# Fitting a nanobody to a Bdellovibrionota thioesterase

The target is a thioesterase family protein from Bdellovibrionota, or possibly one domain of it. The site combines its N-terminal strand with two helical stretches. The binder is a nanobody, numbered sequentially along its chain.

Target sequence: MLESKFYPRFKDTDALGHINNASYSTWFEEARRPIFKFFVPDLDPKKWSLIIARIEVDFLAQGHYQKETTVKTWVEKVGNSSFVLVQEAYQENVVVARGKSFLVHFDYSTNKSVKIPDEIRKNLEALIVKGN

Starting nanobody: QVQLQESGGGLVQAGGSLRLSCAASERTFRRYDMGWFRQAPGREREFLAQIDKDGKTVYYAESVKDRTTISRDNAKNTVYLEMNNLNADDTGIYFCAAGRDLGSINESGYDYWGQGTQVTVSS

Predicted complex (target, then binder):
């Protein structure tokens, strides 16, 4: 389980002090950076090796400007060249948004998906949520 | 060069809790990502938790996430591991480790290691 903390800024809110839905997508993106560092440790765009094939986001409850937000990120599954991330945003133990992202390890020079290297696979597998 | 020293190990009853500390001898401790690992008898070293240098991002191994907390105090050059609801499978040697700009939670990504502290869980 990866945990990332965010403090809402005023620009993250609507006129009533509630979190804009677009803000959750931004926080989920930022919270994926620690996973991206498994593939590109310095996050250098010239070395980039990932494609996001699909993102899903559900808005489950209203969030508030004055509350800290924790994004929990984990791995649902790891394929040969692809993997699935699940993310949940929490305020005071209430889930306010949930995301799922479908990613592909990709070689831009050949325009093809590539096998996830064993070291990176170990990192991803350590974050898999297993059934009880 | 970072010197790491774990403390807080020992004998603990099943269902109990532990709090381990790892003190760093280095003034630039705030520049390091810190991790905790353990090695049970006859097993490979297992990742438990990692905290980044500014404390904003933490990783937990799935097997322990519900009962484990990693934290750091940069003023004291110390990283902590708290674990609750211990059982016999938690017996082993617990290691803290340090690395700069980690792109991995695997042990191979860490540059500096403590000597380890023994934790033994009895029924």
């Amino acid at each position: 389980m990866l945990e990332s903390k965010f403090y809402p800024r005023f620009k993250d809110t609507d006129a009533l002090g509630h979190i804009n839905n677009a803000s959750y997508s931004t926080w989920f993106e930022e919270a994926r950076r620690p996973i991206f560092k498994f593939f590109v440790p310095d996050l250098d765009p010239k070395k980039w090796s990932l494609i996001i094939a699909r993102i899903e986001v559900d808005f489950l409850a209203q969030g508030h400007y004055q509350k800290e937000t924790t994004v929990k990120t984990w791995v649902e599954k790891v394929g040969n060249s692809s993997f699935v991330l699940v993310q949940e945003a929490y305020q005071e133990n209430v889930v306010v948004a949930r995301g799922k992202s479908f990613l592909v390890h990709f070689d831009y020079s050949t325009n093809k998906s590539v096998k996830i290297p064993d070291e990176i696979r170990k990192n991803l597998e350590a974050l898999i949520v297993k059934g009880n | 060069q970072v010197q790491l020293q774990e403390s807080g190990g020992g004998l603990v009853q099943a269902g109990g809790s532990l709090r381990l500390s790892c003190a760093a001898s280095e003034r630039t401790f705030r520049r390091y990502d810190m991790g905790w690992f353990r090695q049970a008898p006859g097993r490979e070293r297992e990742f438990l938790a990692q905290i980044d240098k500014d404390g904003k991002t933490v990783y937990y191994a799935e097997s322990v996430k519900d009962r484990t907390t990693i934290s750091r105090d940069n003023a004291k050059n110390t990283v902590y591991l708290e674990m609750n609801n211990l059982n016999a499978d938690d017996t082993g040697i617990y290691f803290c480790a340090a690395g700069r700009d980690l792109g991995s939670i695997n042990e191979s990504g860490y540059d500096y290691w403590g000597q380890g502290t023994q934790v033994t869980v009895s029924s």

In the starting model, the binder's CDR2 loop and adjoining framework run along the target strand, Met1 to Lys5, joined by backbone hydrogen bonds. Binder Tyr59 lies against target Leu2, Pro34, Phe38 and Leu127, while CDR3 meets the helix carrying Glu119 and Asn123.

All structures and binding changes here are computed, and none is confirmed by measurement. Each mutant is built from, and compared with, the best design so far, called the reference.

## CDR3 and the Asn123 helix

Glycine in place of the binder's Ser104 gets a predicted call of worse. Serine hydrogen-bonds to target Asn123, and the mutant has no reliable modelled pose. Glycine removes the hydroxyl and loosens the backbone, either of which could unsettle the loop.

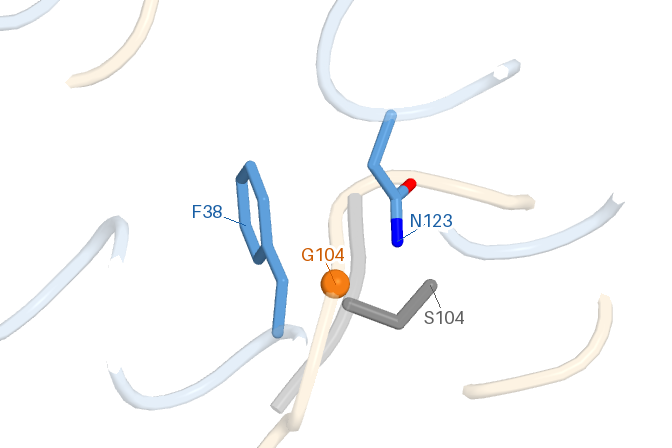
Glycine in place of Ser104 near target Phe38 and Asn123, with the old side chain gray, the new one orange and target residues blue, as in all close-ups. In every panel, a dashed line is a polar contact in that particular model; the text counts only contacts that most of the models share.

The mutant with tyrosine in place of both Lys56 and Asn106 shows reduced predicted binding. In the reference, Lys56 pairs its backbone with target Lys5, and Asn106 hydrogen-bonds to target Glu119 and Asn123. The mutant cannot be placed with confidence, so neither ring can be singled out.

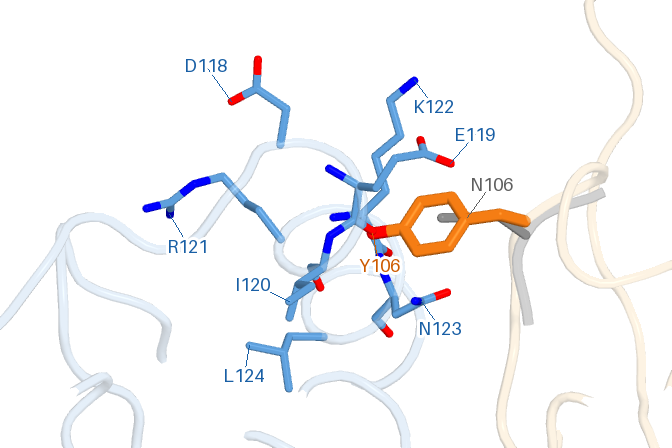
Tyrosine in place of Asn106, overlaid on the reference pose beside target Asp118 through Leu124.

Putting alanine in place of Lys56 and methionine in place of Ile105 should make binding weaker. Ile105 nestles against target Phe38, Asn123 and Leu127, and flexible methionine may fill that space less well than a branched side chain. With two edits and an uncertain pose, that remains a guess.

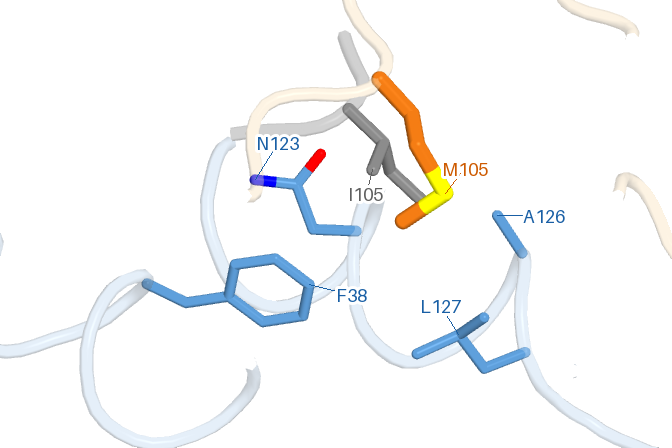
Methionine in place of Ile105, with target Phe38, Asn123, Ala126 and Leu127.

For leucine in place of Asn106, the predicted call is far better. The hydrogen bonds from this position to target Glu119 and Asn123 give way to packing against Lys122 and Asn123, while binder Ile105 stops packing against Asn123. Exposed hydrogen bonds compete with water and often earn little, so covering the carbon-rich stem of a lysine is plausibly the better trade. This mutant becomes the reference.

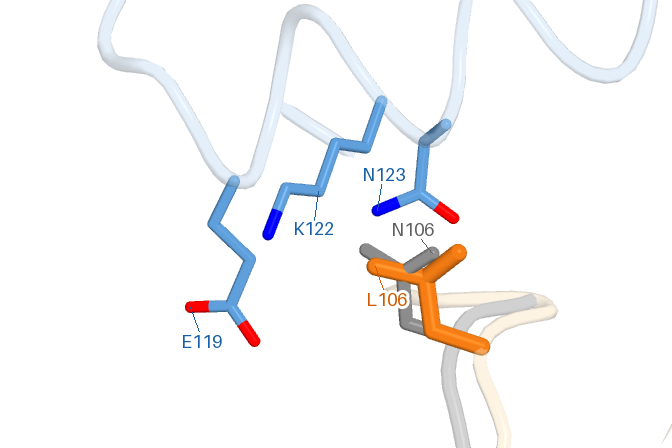
Leucine in place of Asn106, with target Glu119, Lys122 and Asn123.

The mutant with phenylalanine in place of both Val58 and Leu106 shows greatly reduced predicted binding. Val58 lies along target Glu3, and Leu106 against Lys122 and Asn123. No dependable pose emerges to show what the rings do, though this is the second setback involving an aromatic at 106.

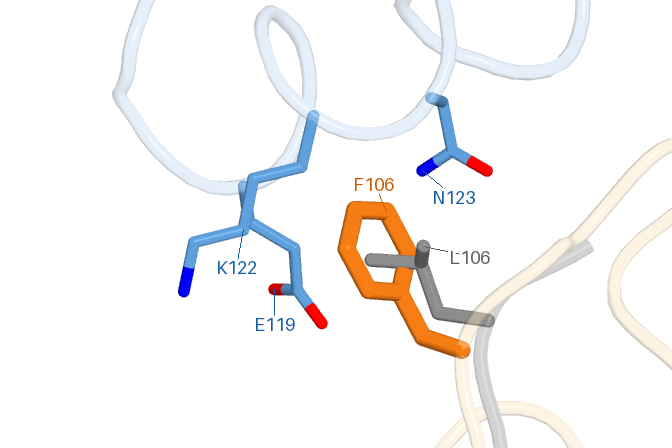
Phenylalanine in place of Leu106, overlaid on the reference pose near target Glu119, Lys122 and Asn123.

## The CDR2 strand and the loops around it

Introducing arginine in place of Lys56 and leucine in place of Asp101 should make binding much weaker. The first edit keeps the positive charge beside the target strand, and the second removes a negative charge from a CDR3 position with no steady target contact. The mutant's placement is uncertain, and contacts do not explain the loss.

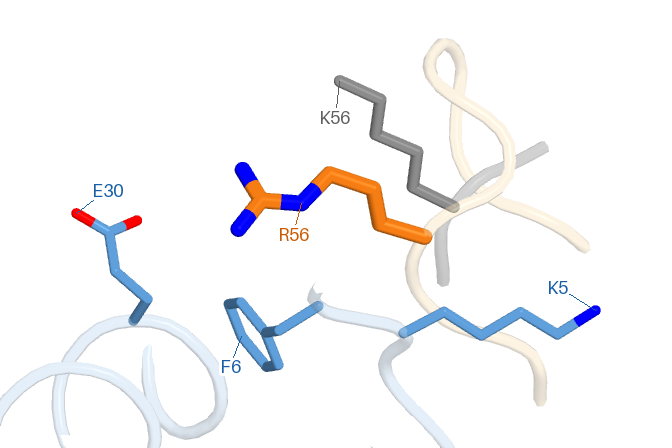
Arginine in place of Lys56, with target Lys5, Phe6 and Glu30.

Arginine in place of Asp101, alone, draws a predicted call of far worse, again without a trustworthy pose. Both replacements of this aspartate have now accompanied large losses. It may help hold CDR3 in shape from within the binder, though that is only an inference.

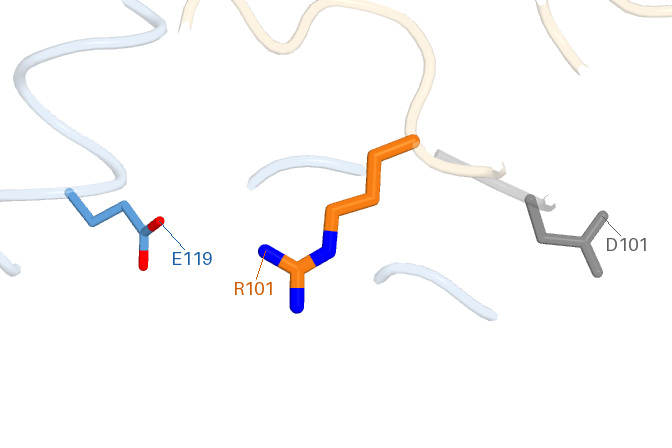
Arginine in place of Asp101, overlaid on the reference pose near target Glu119.

The mutant with tyrosine in place of Leu106 shows sharply reduced predicted binding. Leucine's fit against target Lys122 and Asn123 is replaced by no convincing arrangement. This single edit isolates the ring, and together with the earlier aromatics it suggests that the spot suits a compact aliphatic group better than a broad, rigid one.

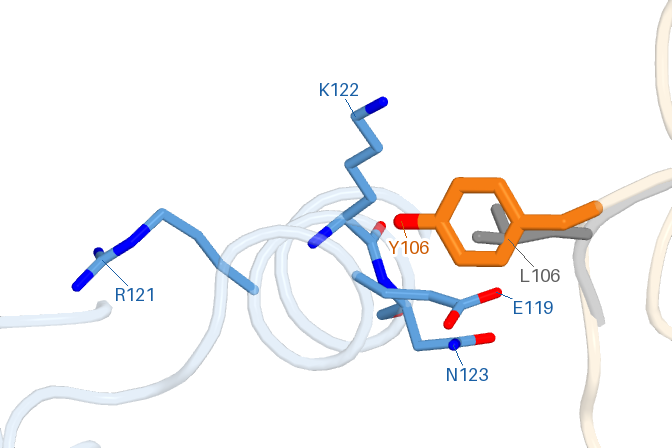
Tyrosine in place of Leu106, overlaid on the reference pose near target Glu119, Arg121, Lys122 and Asn123.

Combining arginine in place of Lys56 with phenylalanine in place of Val58 should make binding tighter. Both positions keep their backbone hydrogen bonds to the target strand. Phe58 now covers target Lys5 as well as Glu3, while binder Thr57 loses touch with Leu2. Alternate residues of a strand point the same way, so a ring can plausibly span both side chains, although the credit belongs to the pair of edits. Their earlier setbacks probably came from the accompanying edits at 101 and 106. Both are carried into the new reference.

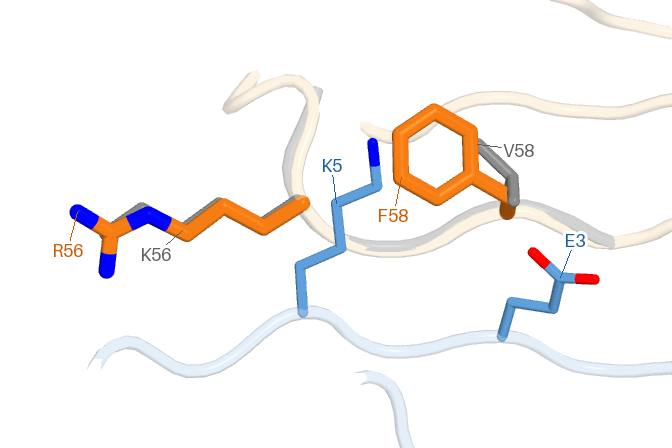
Phenylalanine in place of Val58 and arginine in place of Lys56, with target Glu3 and Lys5.

For lysine in place of Arg100, the predicted call is no real difference. Neither side chain makes steady contact with the target, and the charge is preserved. The reference keeps arginine.

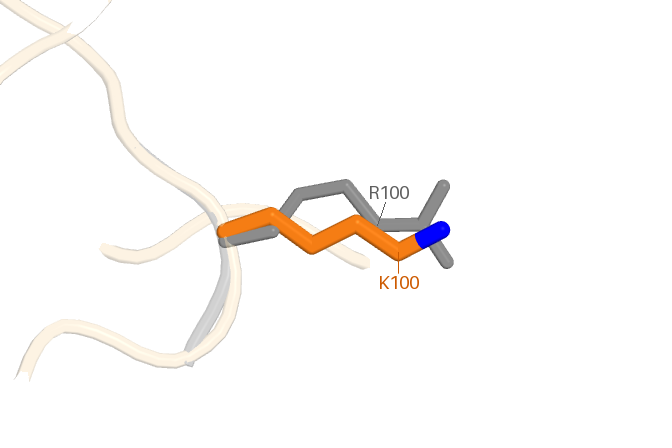
Lysine in place of Arg100, with no target residue close enough to draw.

The mutant with asparagine in place of Asp33 and leucine in place of Phe58 shows greatly reduced predicted binding. Binder Asp33, in CDR1, has no steady target contact, whereas Phe58 spans target Glu3 and Lys5. Losing the ring is a plausible cause, but the pose is unresolved and the lost charge could also matter.

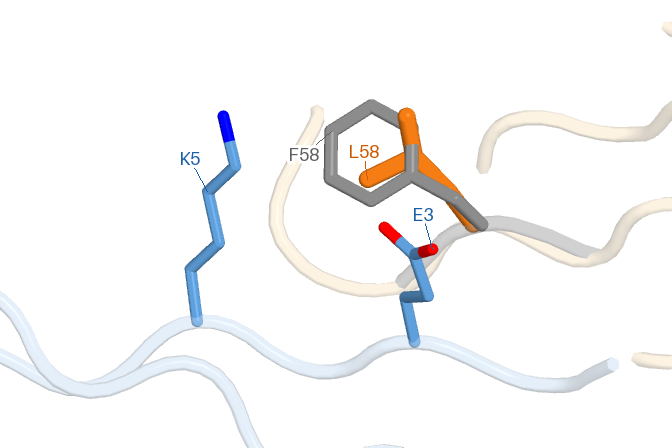
Leucine in place of Phe58, overlaid on the reference pose beside target Glu3 and Lys5.

## Where the loops meet Pro34, Phe38 and Leu127

Putting valine in place of Ser104 should make binding much weaker. Valine is bulkier and has no hydroxyl to continue the hydrogen bond to target Asn123. As with glycine, the model finds no secure pose, which suggests that serine's polar tip matters.

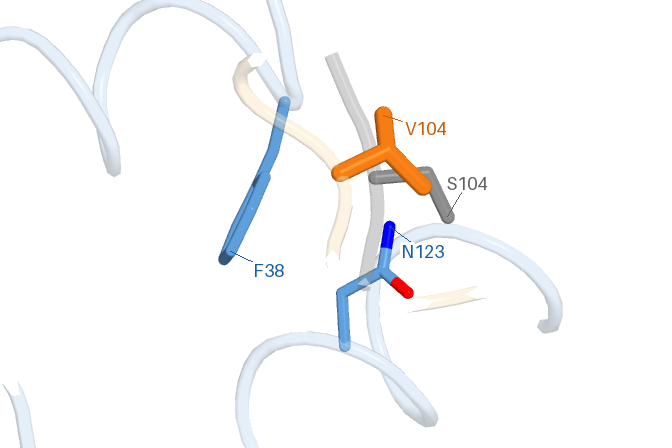
Valine in place of Ser104, with target Phe38 and Asn123.

The next mutant has leucine in place of the binder's Met34, asparagine in place of Thr57, lysine in place of Arg100 and methionine in place of Leu102, and its predicted call is better. Asn57 keeps threonine's contact with target Pro34 and adds a hydrogen bond to Ser4. Binder positions 34 and 100 still lack steady contacts, and 102 still only grazes target Lys37. The amide's new bond is the most visible explanation, but no mutant tests it alone. All four edits enter the reference.

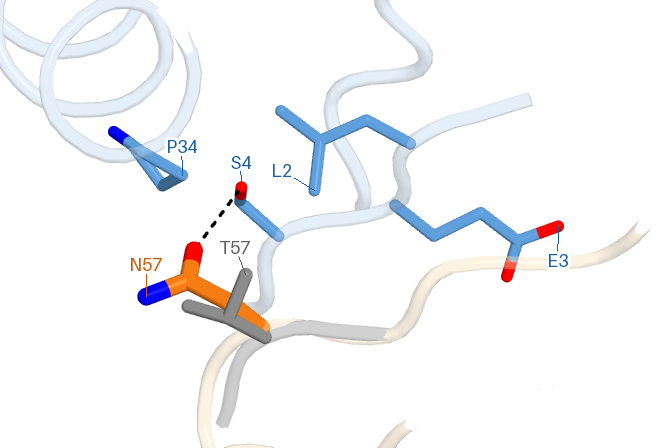
Asparagine in place of Thr57, with target Leu2, Glu3, Ser4 and Pro34.

The mutant with histidine in place of Asn57, valine in place of Phe58, aspartate in place of Gly103 and threonine in place of Ile105 shows far weaker predicted binding. These edits alter the residues touching target Ser4, Lys5 and Leu127, and add a charge where glycine skims Lys37, Phe38 and Asn123. With no credible pose, the loss cannot be apportioned.

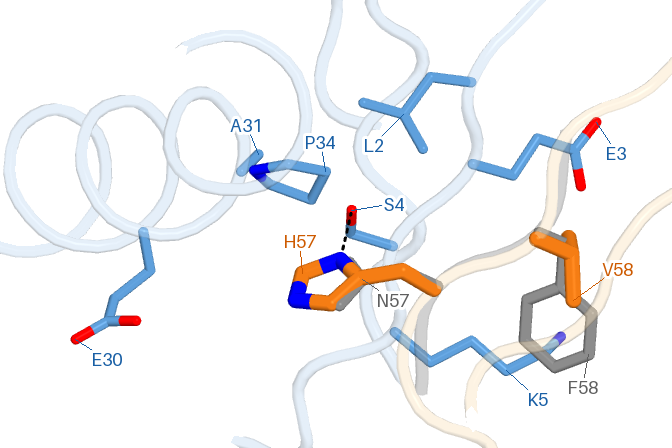
Histidine in place of Asn57 and valine in place of Phe58, with target Leu2 through Lys5, Glu30, Ala31 and Pro34.

Introducing threonine in place of Arg31 and leucine in place of Phe58 should make binding much weaker. Binder position 31 has no steady contact before or after. Leu58 keeps the backbone bond to target Glu3 and still touches Lys5, but no longer packs against Glu3. Binder Tyr59 also loses Pro34 and Phe38, while Ile105 gains Ala126. The ring may help seat its neighbour, though leucine at 58 is never tested alone.

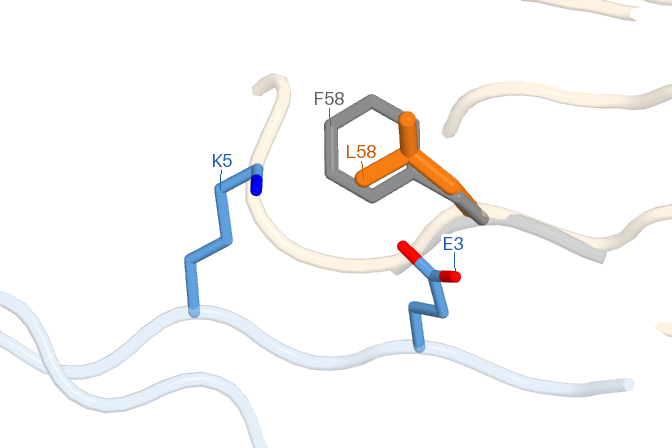
Leucine in place of Phe58, with target Glu3 and Lys5.

Asparagine in place of Ser104 receives a predicted call of far worse. Although polar, it merely brushes target Asn123 where serine makes a hydrogen bond. Binder Asn57 and Tyr59 both lose target Pro34, and new contacts appear with Met1 and Ala126, suggesting that the binder shifts. Across all three replacements, position 104 seems to need both small size and a hydroxyl.

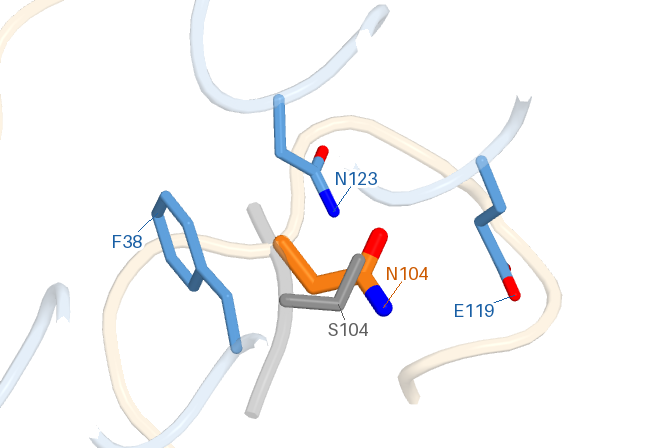
Asparagine in place of Ser104, with target Phe38, Glu119 and Asn123.

The mutant with valine in place of Ile105 shows reduced predicted binding. The backbone hydrogen bond to target Asn123 survives, but the side chain touches Phe38 instead of Leu127. Valine is one carbon smaller and apparently falls short of the leucine.

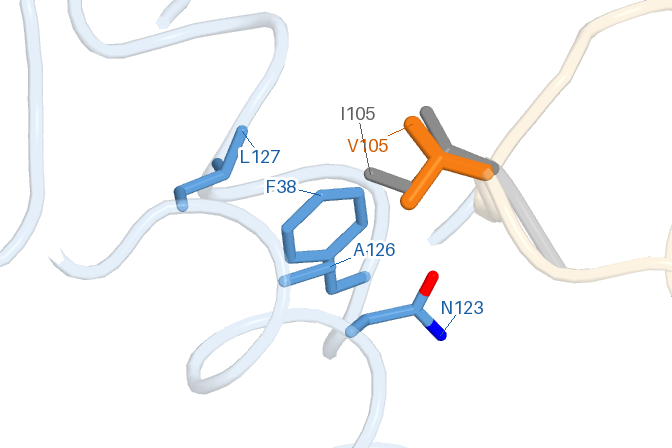
Valine in place of Ile105, with target Phe38, Asn123, Ala126 and Leu127.

Putting serine in place of Ile105 should make binding much weaker. The backbone bond to target Asn123 again holds, but the hydrophobic contact with Leu127 disappears. Binder Tyr59 loses Pro34 and Phe38, and fresh contacts with target Met1, and between binder Met102 and Pro34, evidently do not compensate. Isoleucine's nonpolar bulk may help brace this whole patch.

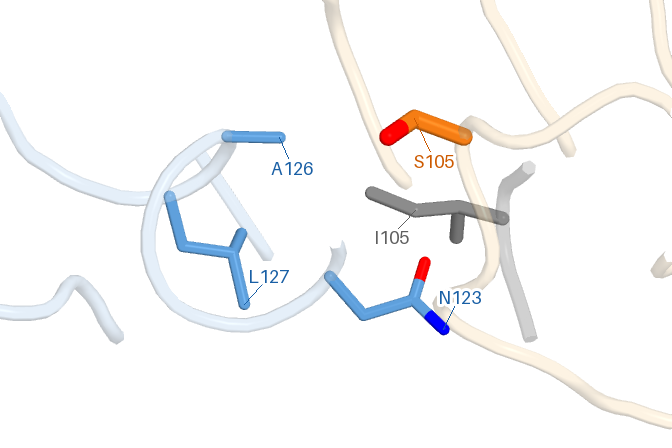
Serine in place of Ile105, with target Asn123, Ala126 and Leu127.

## The whole interface

The best design overall carries Leu34, Arg56, Asn57, Phe58, Lys100, Met102 and Leu106. It is predicted to bind far better than the starting nanobody, and its interface is modelled with confidence.

Final nanobody: QVQLQESGGGLVQAGGSLRLSCAASERTFRRYDLGWFRQAPGREREFLAQIDKDGRNFYYAESVKDRTTISRDNAKNTVYLEMNNLNADDTGIYFCAAGKDMGSILESGYDYWGQGTQVTVSS

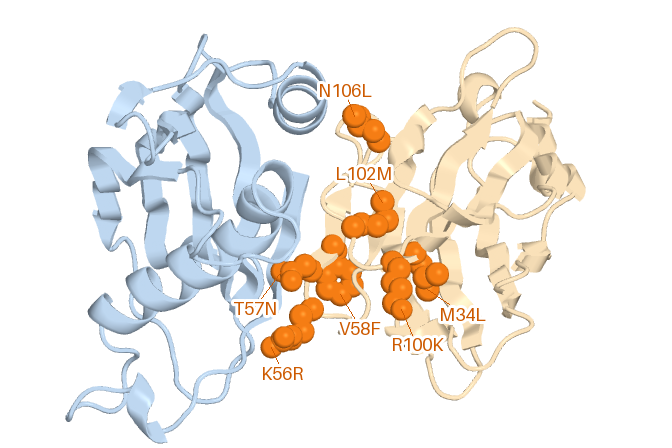
The final complex, with the target pale blue, the binder pale orange and side chains that differ from the start as orange spheres.

The predictions favor a binder that pairs its backbone with target Met1, Glu3 and Lys5 through positions 60, 58 and 56. Along that strand, the preferred combination is arginine at 56, asparagine at 57 reaching Ser4, and phenylalanine at 58 spanning Glu3 and Lys5, though none is tested alone. Binder Tyr59 is never edited, but it bridges target Leu2, Pro34, Phe38 and Leu127, and losing its hold on Pro34 repeatedly accompanies large predicted losses.

Against the target helix, the predictions favor a small hydroxyl at 104 for Asn123, a full-length branched hydrophobe at 105 for Leu127, and leucine at 106 against Lys122 and Asn123. They argue against aromatics at 106, smaller or polar residues at 105, giving up the ring at 58, and replacing Ser104 or Asp101, even though that aspartate makes no steady contact with the target.